The target is the HTH-type transcriptional regulator Xre.

Target sequence: MDTFGKRMAALRKERKMTQEELAKLLSTSISVIGRYERDEMTPSIDVAKNISNHLNTTVGYLLGETDKADLFKDPVMLQRLAELDKMDSTEKSHILHVLDGFIKSVKLKNIAAL

Starting binder sequence: MSEEEKKRKEELKKEFLKIYKELAYRAKVKQLGEEEGRKEYEEVARYIDKAAEVLTIEELERDVKSGKEVLAQ

Modelled complex:
């Protein structure tokens, strides 16, 4: 539904921030910000992470139109994933099952807190 | 594109790169210190390079003017 650029523009306006102000924070030009917000240019994941930090949101929200958003571009997290990949398939499956359970528990706790 | 327009665009690209790489360097060093700021700057500089290749003459003119004003502050 909403594109990266539309979500970015909406959050920027919600924070009452101009394109020029955001450009300064991101060390780029107003023209580049305009192109991102019009979906005429695609920011890298690193740029998208930087945008999300300055707009007080998450990369996942800004990219939320894709099932394949790469949440693990963090070098430390990639190293951890490489270590897990060395495990046999049974060990990996067990860890992923435990992770899924923990994520579901956190989601249920967040819903109950509302 | 005429030879004059190509020459003009190349001049604007050079100015754009100089201005925005300087601003990016200053911002990253201020934010992260010299060592870490320099590392992050190199990545940002790559994206500044890419932007210079895709921006129009009109966009480059606007950004160069705006960037000079920021540098003067």
């Amino acid at each position: 539904m909403d594109t990266f650029g539309k979500r970015m523009a909406a959050l920027r306006k919600e924070r009452k921030m101009t394109q020029e102000e955001l450009a300064k924070l991101l060390s780029t030009s107003i023209s580049v910000i305009g192109r991102y917000e019009r979906d005429e240019m695609t920011p890298s994941i690193d740029v998208a992470k930087n945008i999300s930090n300055h707009l007080n949101t998450t990369v996942g929200y800004l990219l939320g139109e894709t099932d394949k958003a790469d949440l693990f571009k963090d070098p430390v997290m990639l190293q951890r994933l490489a270590e897990l990949d060395k495990m046999d398939s049974t060990e990996k499956s067990h860890i992923l099952h435990v992770l899924d359970g923990f994520i579901k528990s956190v989601k249920l706790k967040n819903i109950a807190a509302l | 594109m005429s030879e004059e327009e190509k020459k003009r665009k190349e001049e604007l690209k050079k100015e754009f790169l100089k201005i925005y790489k300087e601003l990016a360097y200053r911002a990253k060093v201020k934010q992260l210190g010299e060592e870490e700021g320099r590392k992050e700057y190199e990545e940002v500089a790559r994206y500044i390079d890419k932007a210079a290749e895709v921006l129009t003459i009109e966009e480059l003119e606007r950004d160069v003017k705006s960037g000079k004003e920021v540098l003067a502050q």

All structures and binding effects described here are model predictions, and none is an experimental finding.

The first candidate makes the replacements Ala27Leu/Leu55Gln in the binder's first helix and a loop. The model cannot place the starting binder reliably on the target, so neither old residue has a known partner. Is this variant predicted to strengthen or weaken binding? It is predicted to weaken it. Its placement is also uncertain, so contacts offer no explanation, and the starting design remains the running best.

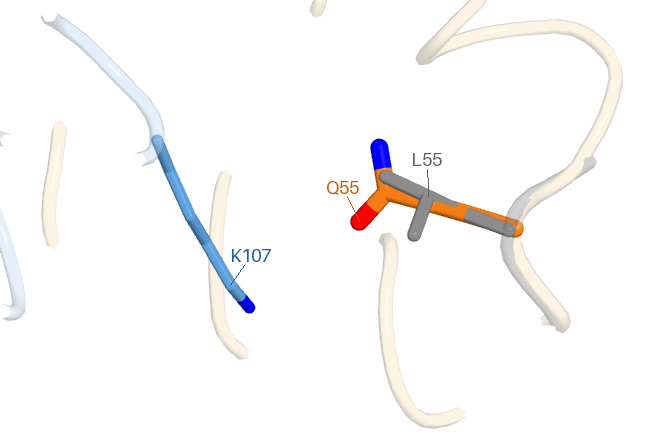
Leu55Gln near target Lys107, with the old binder overlaid on the new pose; in close-ups the old side chain is gray, the new one orange and target residues blue. These views use one predicted model apiece and draw its polar contacts as dashes; a bond that most other predictions lack is treated as absent in the text.

Would Glu59Tyr/Asp63His, which exchanges two acids in the binder's third helix for rings, bind less well than the running best? Yes, less well, the model predicts. There is no dependable binding position before or after, and the effects of the two replacements cannot be separated.

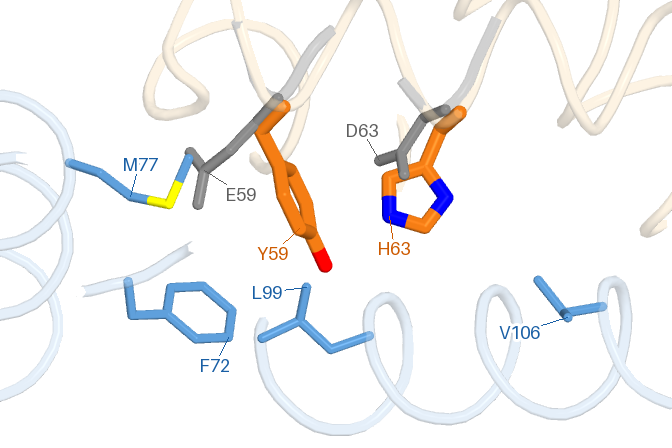
Glu59Tyr/Asp63His with target Phe72, Met77, Leu99 and Val106, the old binder overlaid on the new pose.

Glu43Leu/Arg62Leu puts leucines at two charged positions in the binder's second and third helices, neither with established contacts. Would this count as an affinity-maturing change? No, it erodes predicted affinity. The added hydrophobic surface does not settle the binder on any site.

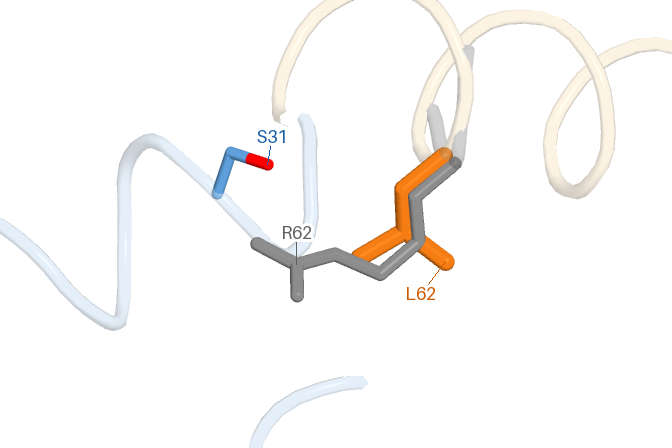
Arg62Leu beside target Ser31.

Arg62His changes only that third-helix arginine, to a shorter, mostly neutral ring. Does the variant show enhanced affinity over the running best? No, computed affinity is diminished. The complex is still too uncertain to say why.

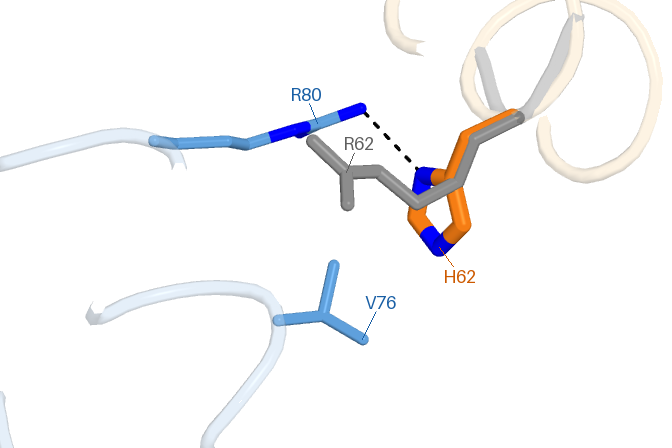
Arg62His with target Val76 and Arg80, the old binder overlaid on the new pose.

Ala51Ile/Asp63Lys enlarges a side chain in the binder's second helix and reverses a charge in the third, again with no known contacts. Does it give better affinity than the running best has? No, predicted affinity is poorer. The binder still has no trustworthy position from which to read a cause.

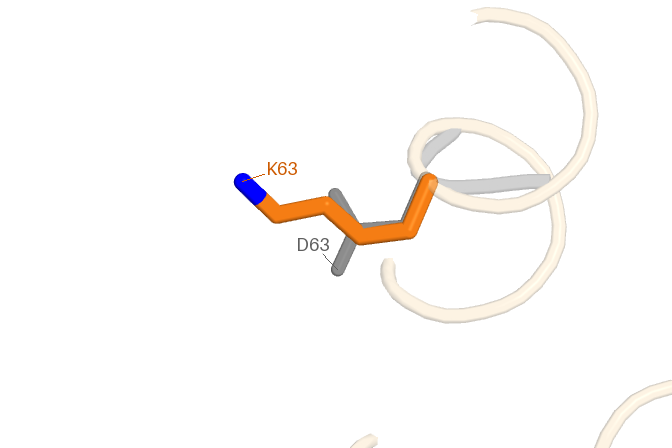
Asp63Lys, the old binder overlaid on the new pose, with no target residue close enough to draw.

Phe16Tyr adds a single hydroxyl to a ring in the binder's first helix that has no assigned partner. Is it predicted to strengthen or weaken binding? It is predicted to strengthen it greatly, and this candidate becomes the running best.

The model now places the binder with confidence, and Tyr16 both rests against target Ser29 and hydrogen-bonds to it. Tyrosine keeps phenylalanine's flat surface while adding a polar group suited to serine. Because hydrogen bonds are directional, this one may help fix how the two proteins meet.

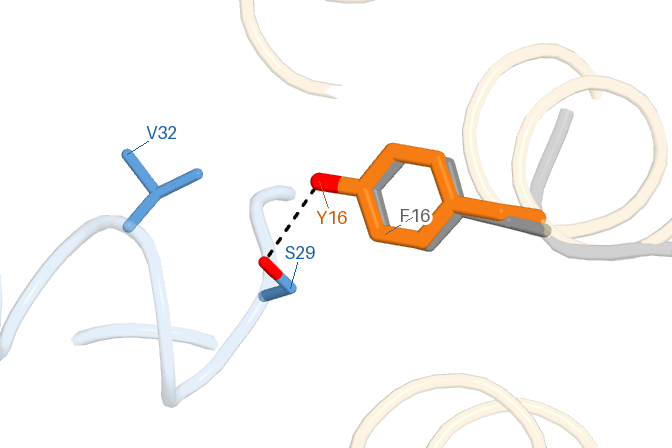
Phe16Tyr with target Ser29 and Val32.

One helical turn along, binder Tyr20 lies against target Thr28 and Ser29. Would Tyr20His bind less well than the running best? Yes, far less well in the prediction. The binder loses its defined position, perhaps because the smaller, more polar ring cannot cover this target loop as tyrosine does.

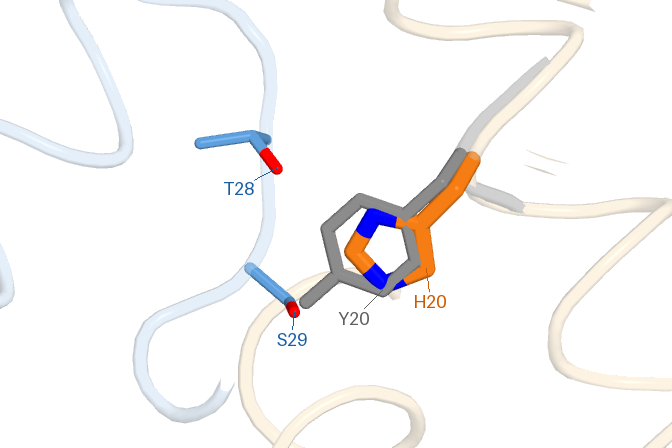
Tyr20His overlaid on the earlier pose, with target Thr28 and Ser29.

Binder Leu23, in the first helix, only grazes target Ser27, while Val54, in the second, hydrogen-bonds through its backbone to target Arg35. Would Leu23Thr/Val54Trp mature affinity? No, it sharply erodes predicted affinity, and the placement becomes unreliable. Tryptophan could crowd the approach to the arginine, or threonine, a poorer helix former, could unsettle the first helix. The pair does not reveal which.

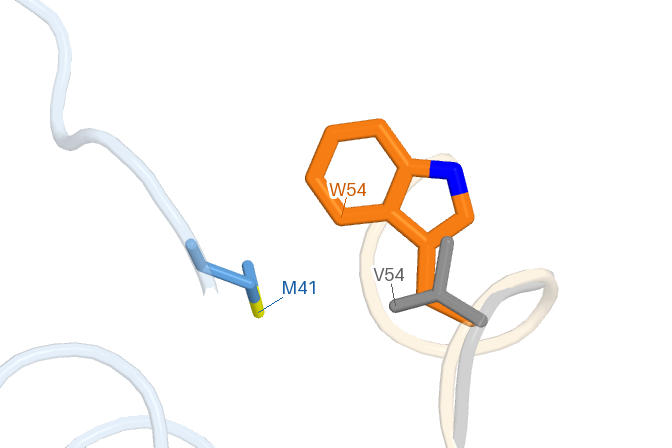
Val54Trp overlaid on the earlier pose, with target Met41.

Thr56Tyr/Arg62His alters a binder loop residue that brushes target Arg35, along with the arginine that now hydrogen-bonds to target Ser31. Does this variant show enhanced affinity? No, modelled affinity is greatly diminished, and no clear binding position survives. Histidine may be too short to reach the serine, although the bulky new tyrosine could also be responsible.

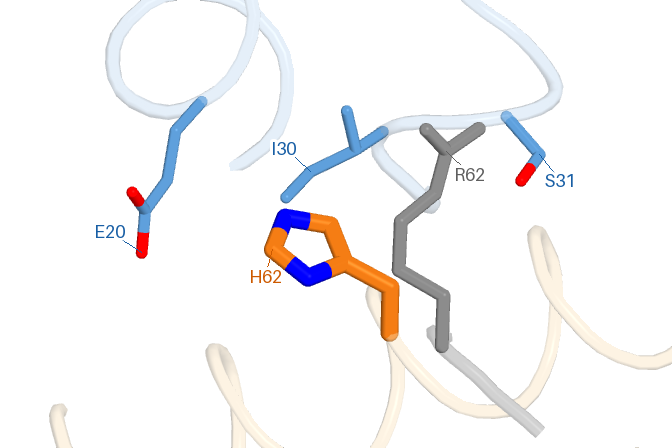
Arg62His overlaid on the earlier pose, with target Glu20, Ile30 and Ser31.

Binder Glu43 sits close to target Asp46, a like charge. Binder Glu59 contacts target Ser31 and forms salt bridges with target Arg35 and Arg38. Does Glu43Tyr/Glu59Asp give better affinity than the running best has? No, computed affinity is poorer.

Tyr43 leans on target Asp46 and hydrogen-bonds to it. Asp59 still touches target Ser31, adds a backbone hydrogen bond to it and keeps the bridge to Arg35, but loses Arg38. Binder Val54 and Leu55 both lose their contacts with target Arg35, and Leu55 meets target Val32 instead. The shorter acid may disturb the fit around the arginines, though the tyrosine could share the blame.

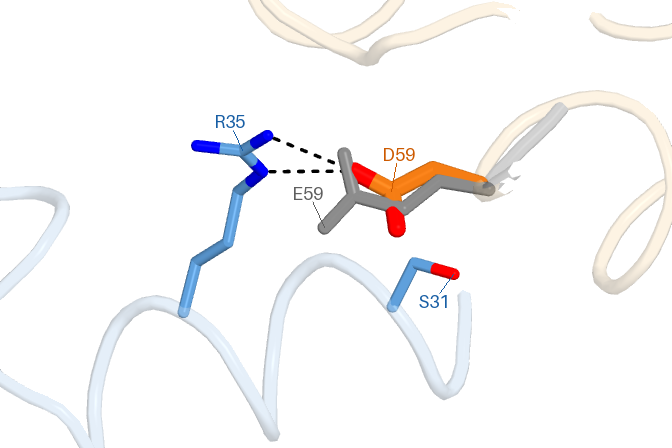
Glu59Asp with target Ser31 and Arg35, the old binder overlaid on the new pose.

Glu59His, on its own, removes the negative charge that faces those two target arginines. Is it predicted to strengthen or weaken binding? It is predicted to weaken it severely, leaving the binder without a reliable placement. Histidine cannot form the glutamate's salt bridges, which suggests that an acid here helps anchor the complex.

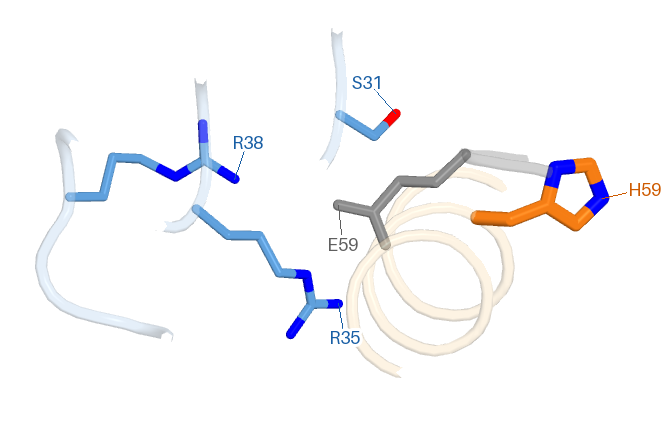
Glu59His overlaid on the earlier pose, with target Ser31, Arg35 and Arg38.

Tyr16Pro/Val54Leu replaces the binder tyrosine bonded to target Ser29 and the valine whose backbone meets target Arg35. Would the variant bind less well than the running best? Yes, it is expected to bind far less well, and its position is uncertain. Proline removes both ring and hydroxyl and tends to break helices, making it the likelier cause, but the leucine is not tested alone.

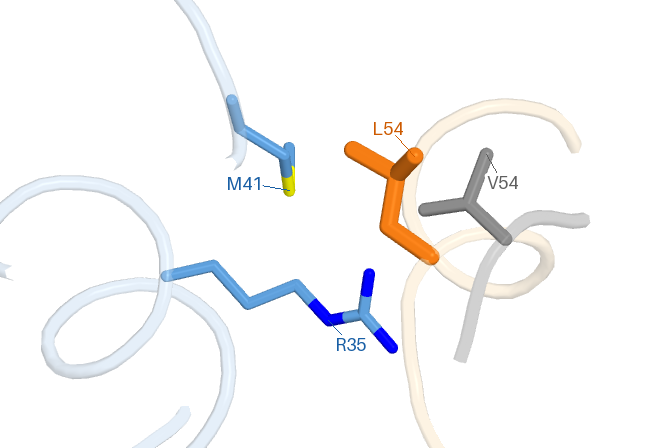
Val54Leu overlaid on the earlier pose, with target Arg35 and Met41.

Glu43Arg reverses the binder charge that lies next to the negative target Asp46. Would this be an affinity-maturing change? No, it erodes predicted affinity.

Arg43 does form a salt bridge with target Asp46, and binder Leu55 gains contact with target Val32, so the contacts do not explain the loss. Both tyrosine and arginine at this position engage the aspartate, yet neither candidate comes out ahead. An attractive local pairing need not improve the whole complex.

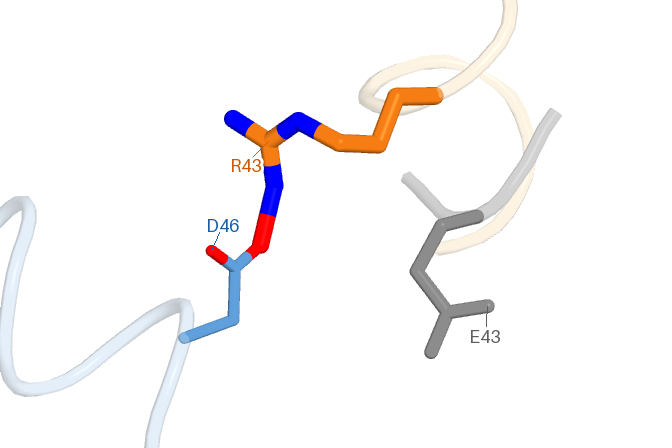
Glu43Arg beside target Asp46.

Tyr20Thr/Glu59His changes the binder ring covering target Thr28 and Ser29, together with the acid paired with target Arg35 and Arg38. Does the variant show enhanced affinity? No, predicted affinity is much diminished, and the model can no longer settle on a position. Glu59His does comparable damage alone, so this says little about the threonine.

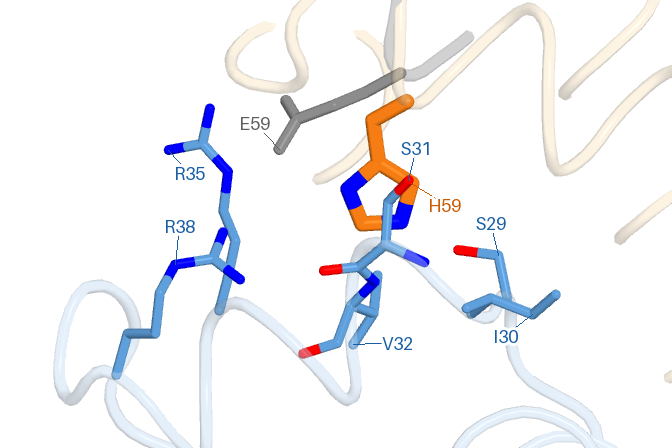
Glu59His overlaid on the earlier pose, with target Ser31, Arg35, Arg38 and neighboring residues.

Binder Ala24, in the first helix, makes only faint contact with target Ser27, and Ile48, in the second, has no consistent target partner. Does Ala24Gln/Ile48Val give better affinity than the running best has? Yes, predicted affinity is better, and both replacements join Tyr16 in the new running best.

Gln24 hydrogen-bonds to the backbone of target Leu26 and Ser27, while Val48 makes no lasting contact. Glutamine's reach and its amide suit exposed backbone where a helix gives way to a loop. That is a plausible source of the gain, although the valine might contribute through the binder's own packing.

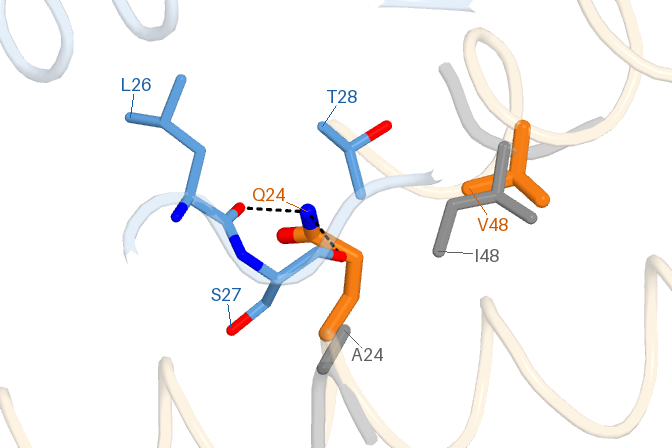
Ala24Gln/Ile48Val with target Leu26, Ser27 and Thr28.

Binder Leu23 still just skims target Ser27, and Glu40, in the second helix, is another acid near target Asp46. Is Leu23Tyr/Glu40Ser predicted to strengthen or weaken binding? It is predicted to weaken it greatly.

Tyr23 presses against target Ser27 and hydrogen-bonds to the backbone of target Lys24. Ser40 has no regular contact, and binder Val70 loses its contact with target Lys24. The larger ring may displace that valine, or serine may weaken the second helix, but the contacts do not clearly account for so large a drop.

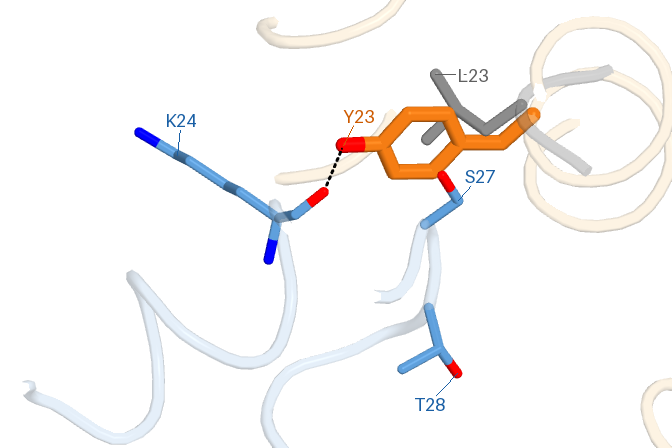
Leu23Tyr with target Lys24, Ser27 and Thr28.

Binder Leu32, in the first helix, has no persistent target contact, while Tyr47, in the second, rests on target Ser44. Would Leu32Tyr/Tyr47Glu bind less well than the running best? No, it is predicted to bind better, and both replacements are kept.

Glu47 still touches target Ser44, now hydrogen-bonds to its backbone and also contacts target Val47. Binder Gln24 gains close contact with target Ser27, while Tyr32 has no steady partner. Target Ser44 lies just before a helix, where backbone NH groups are often free to bond with a carboxylate. This may explain the gain, though an indirect effect of Tyr32 remains possible.

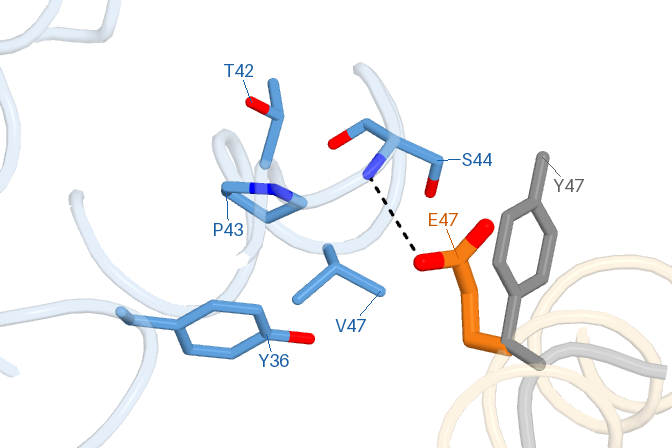
Tyr47Glu with target Tyr36, Thr42, Pro43, Ser44 and Val47.

This candidate is the best overall. It carries Phe16Tyr/Ala24Gln/Leu32Tyr/Tyr47Glu/Ile48Val, has a confidently modelled interface and is predicted to bind far better than the starting design.

Final binder sequence: MSEEEKKRKEELKKEYLKIYKELQYRAKVKQYGEEEGRKEYEEVAREVDKAAEVLTIEELERDVKSGKEVLAQ

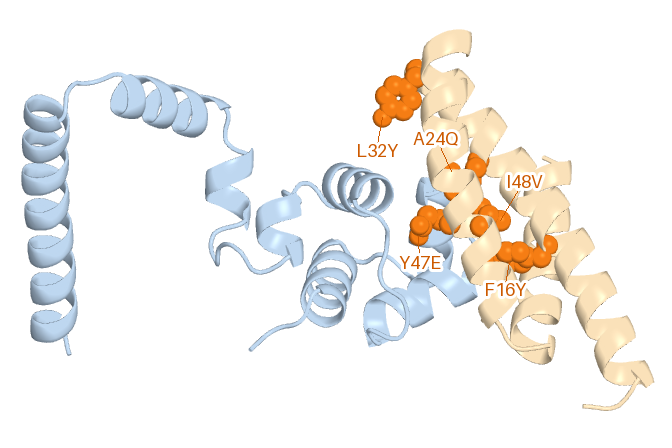
The final complex, with the target pale blue, the binder pale orange and side chains that differ from the start as orange spheres.

The predictions favor a binder that meets the small polar residues and exposed backbone from target Leu26 to Ser31 with hydrogen bonds backed by close packing. On the binder's first helix, that means tyrosines at 16 and 20 against target Ser29 and Thr28, and a long amide at 24 for the target backbone. On the third helix, Arg62 bonds to target Ser31, Asp63 bonds to target Ser29 and Ser31, and Val70 supplies a nonpolar contact with target Lys24.

Target Arg35 is best met by a glutamate at binder position 59; the final model retains this salt bridge, though not the one to target Arg38. Binder Val54 adds a backbone hydrogen bond to that same Arg35 and touches target Met41, while binder Leu55 lies against target Ser31 and Arg35. A glutamate at binder position 47 appears to suit the backbone of target Ser44.

The predictions argue against histidine at binder position 20 or 59, and against arginine at 43 despite its salt bridge to target Asp46. More tentatively, since these changes come only in pairs, they discourage proline at 16, larger side chains at 54 and replacing Leu23.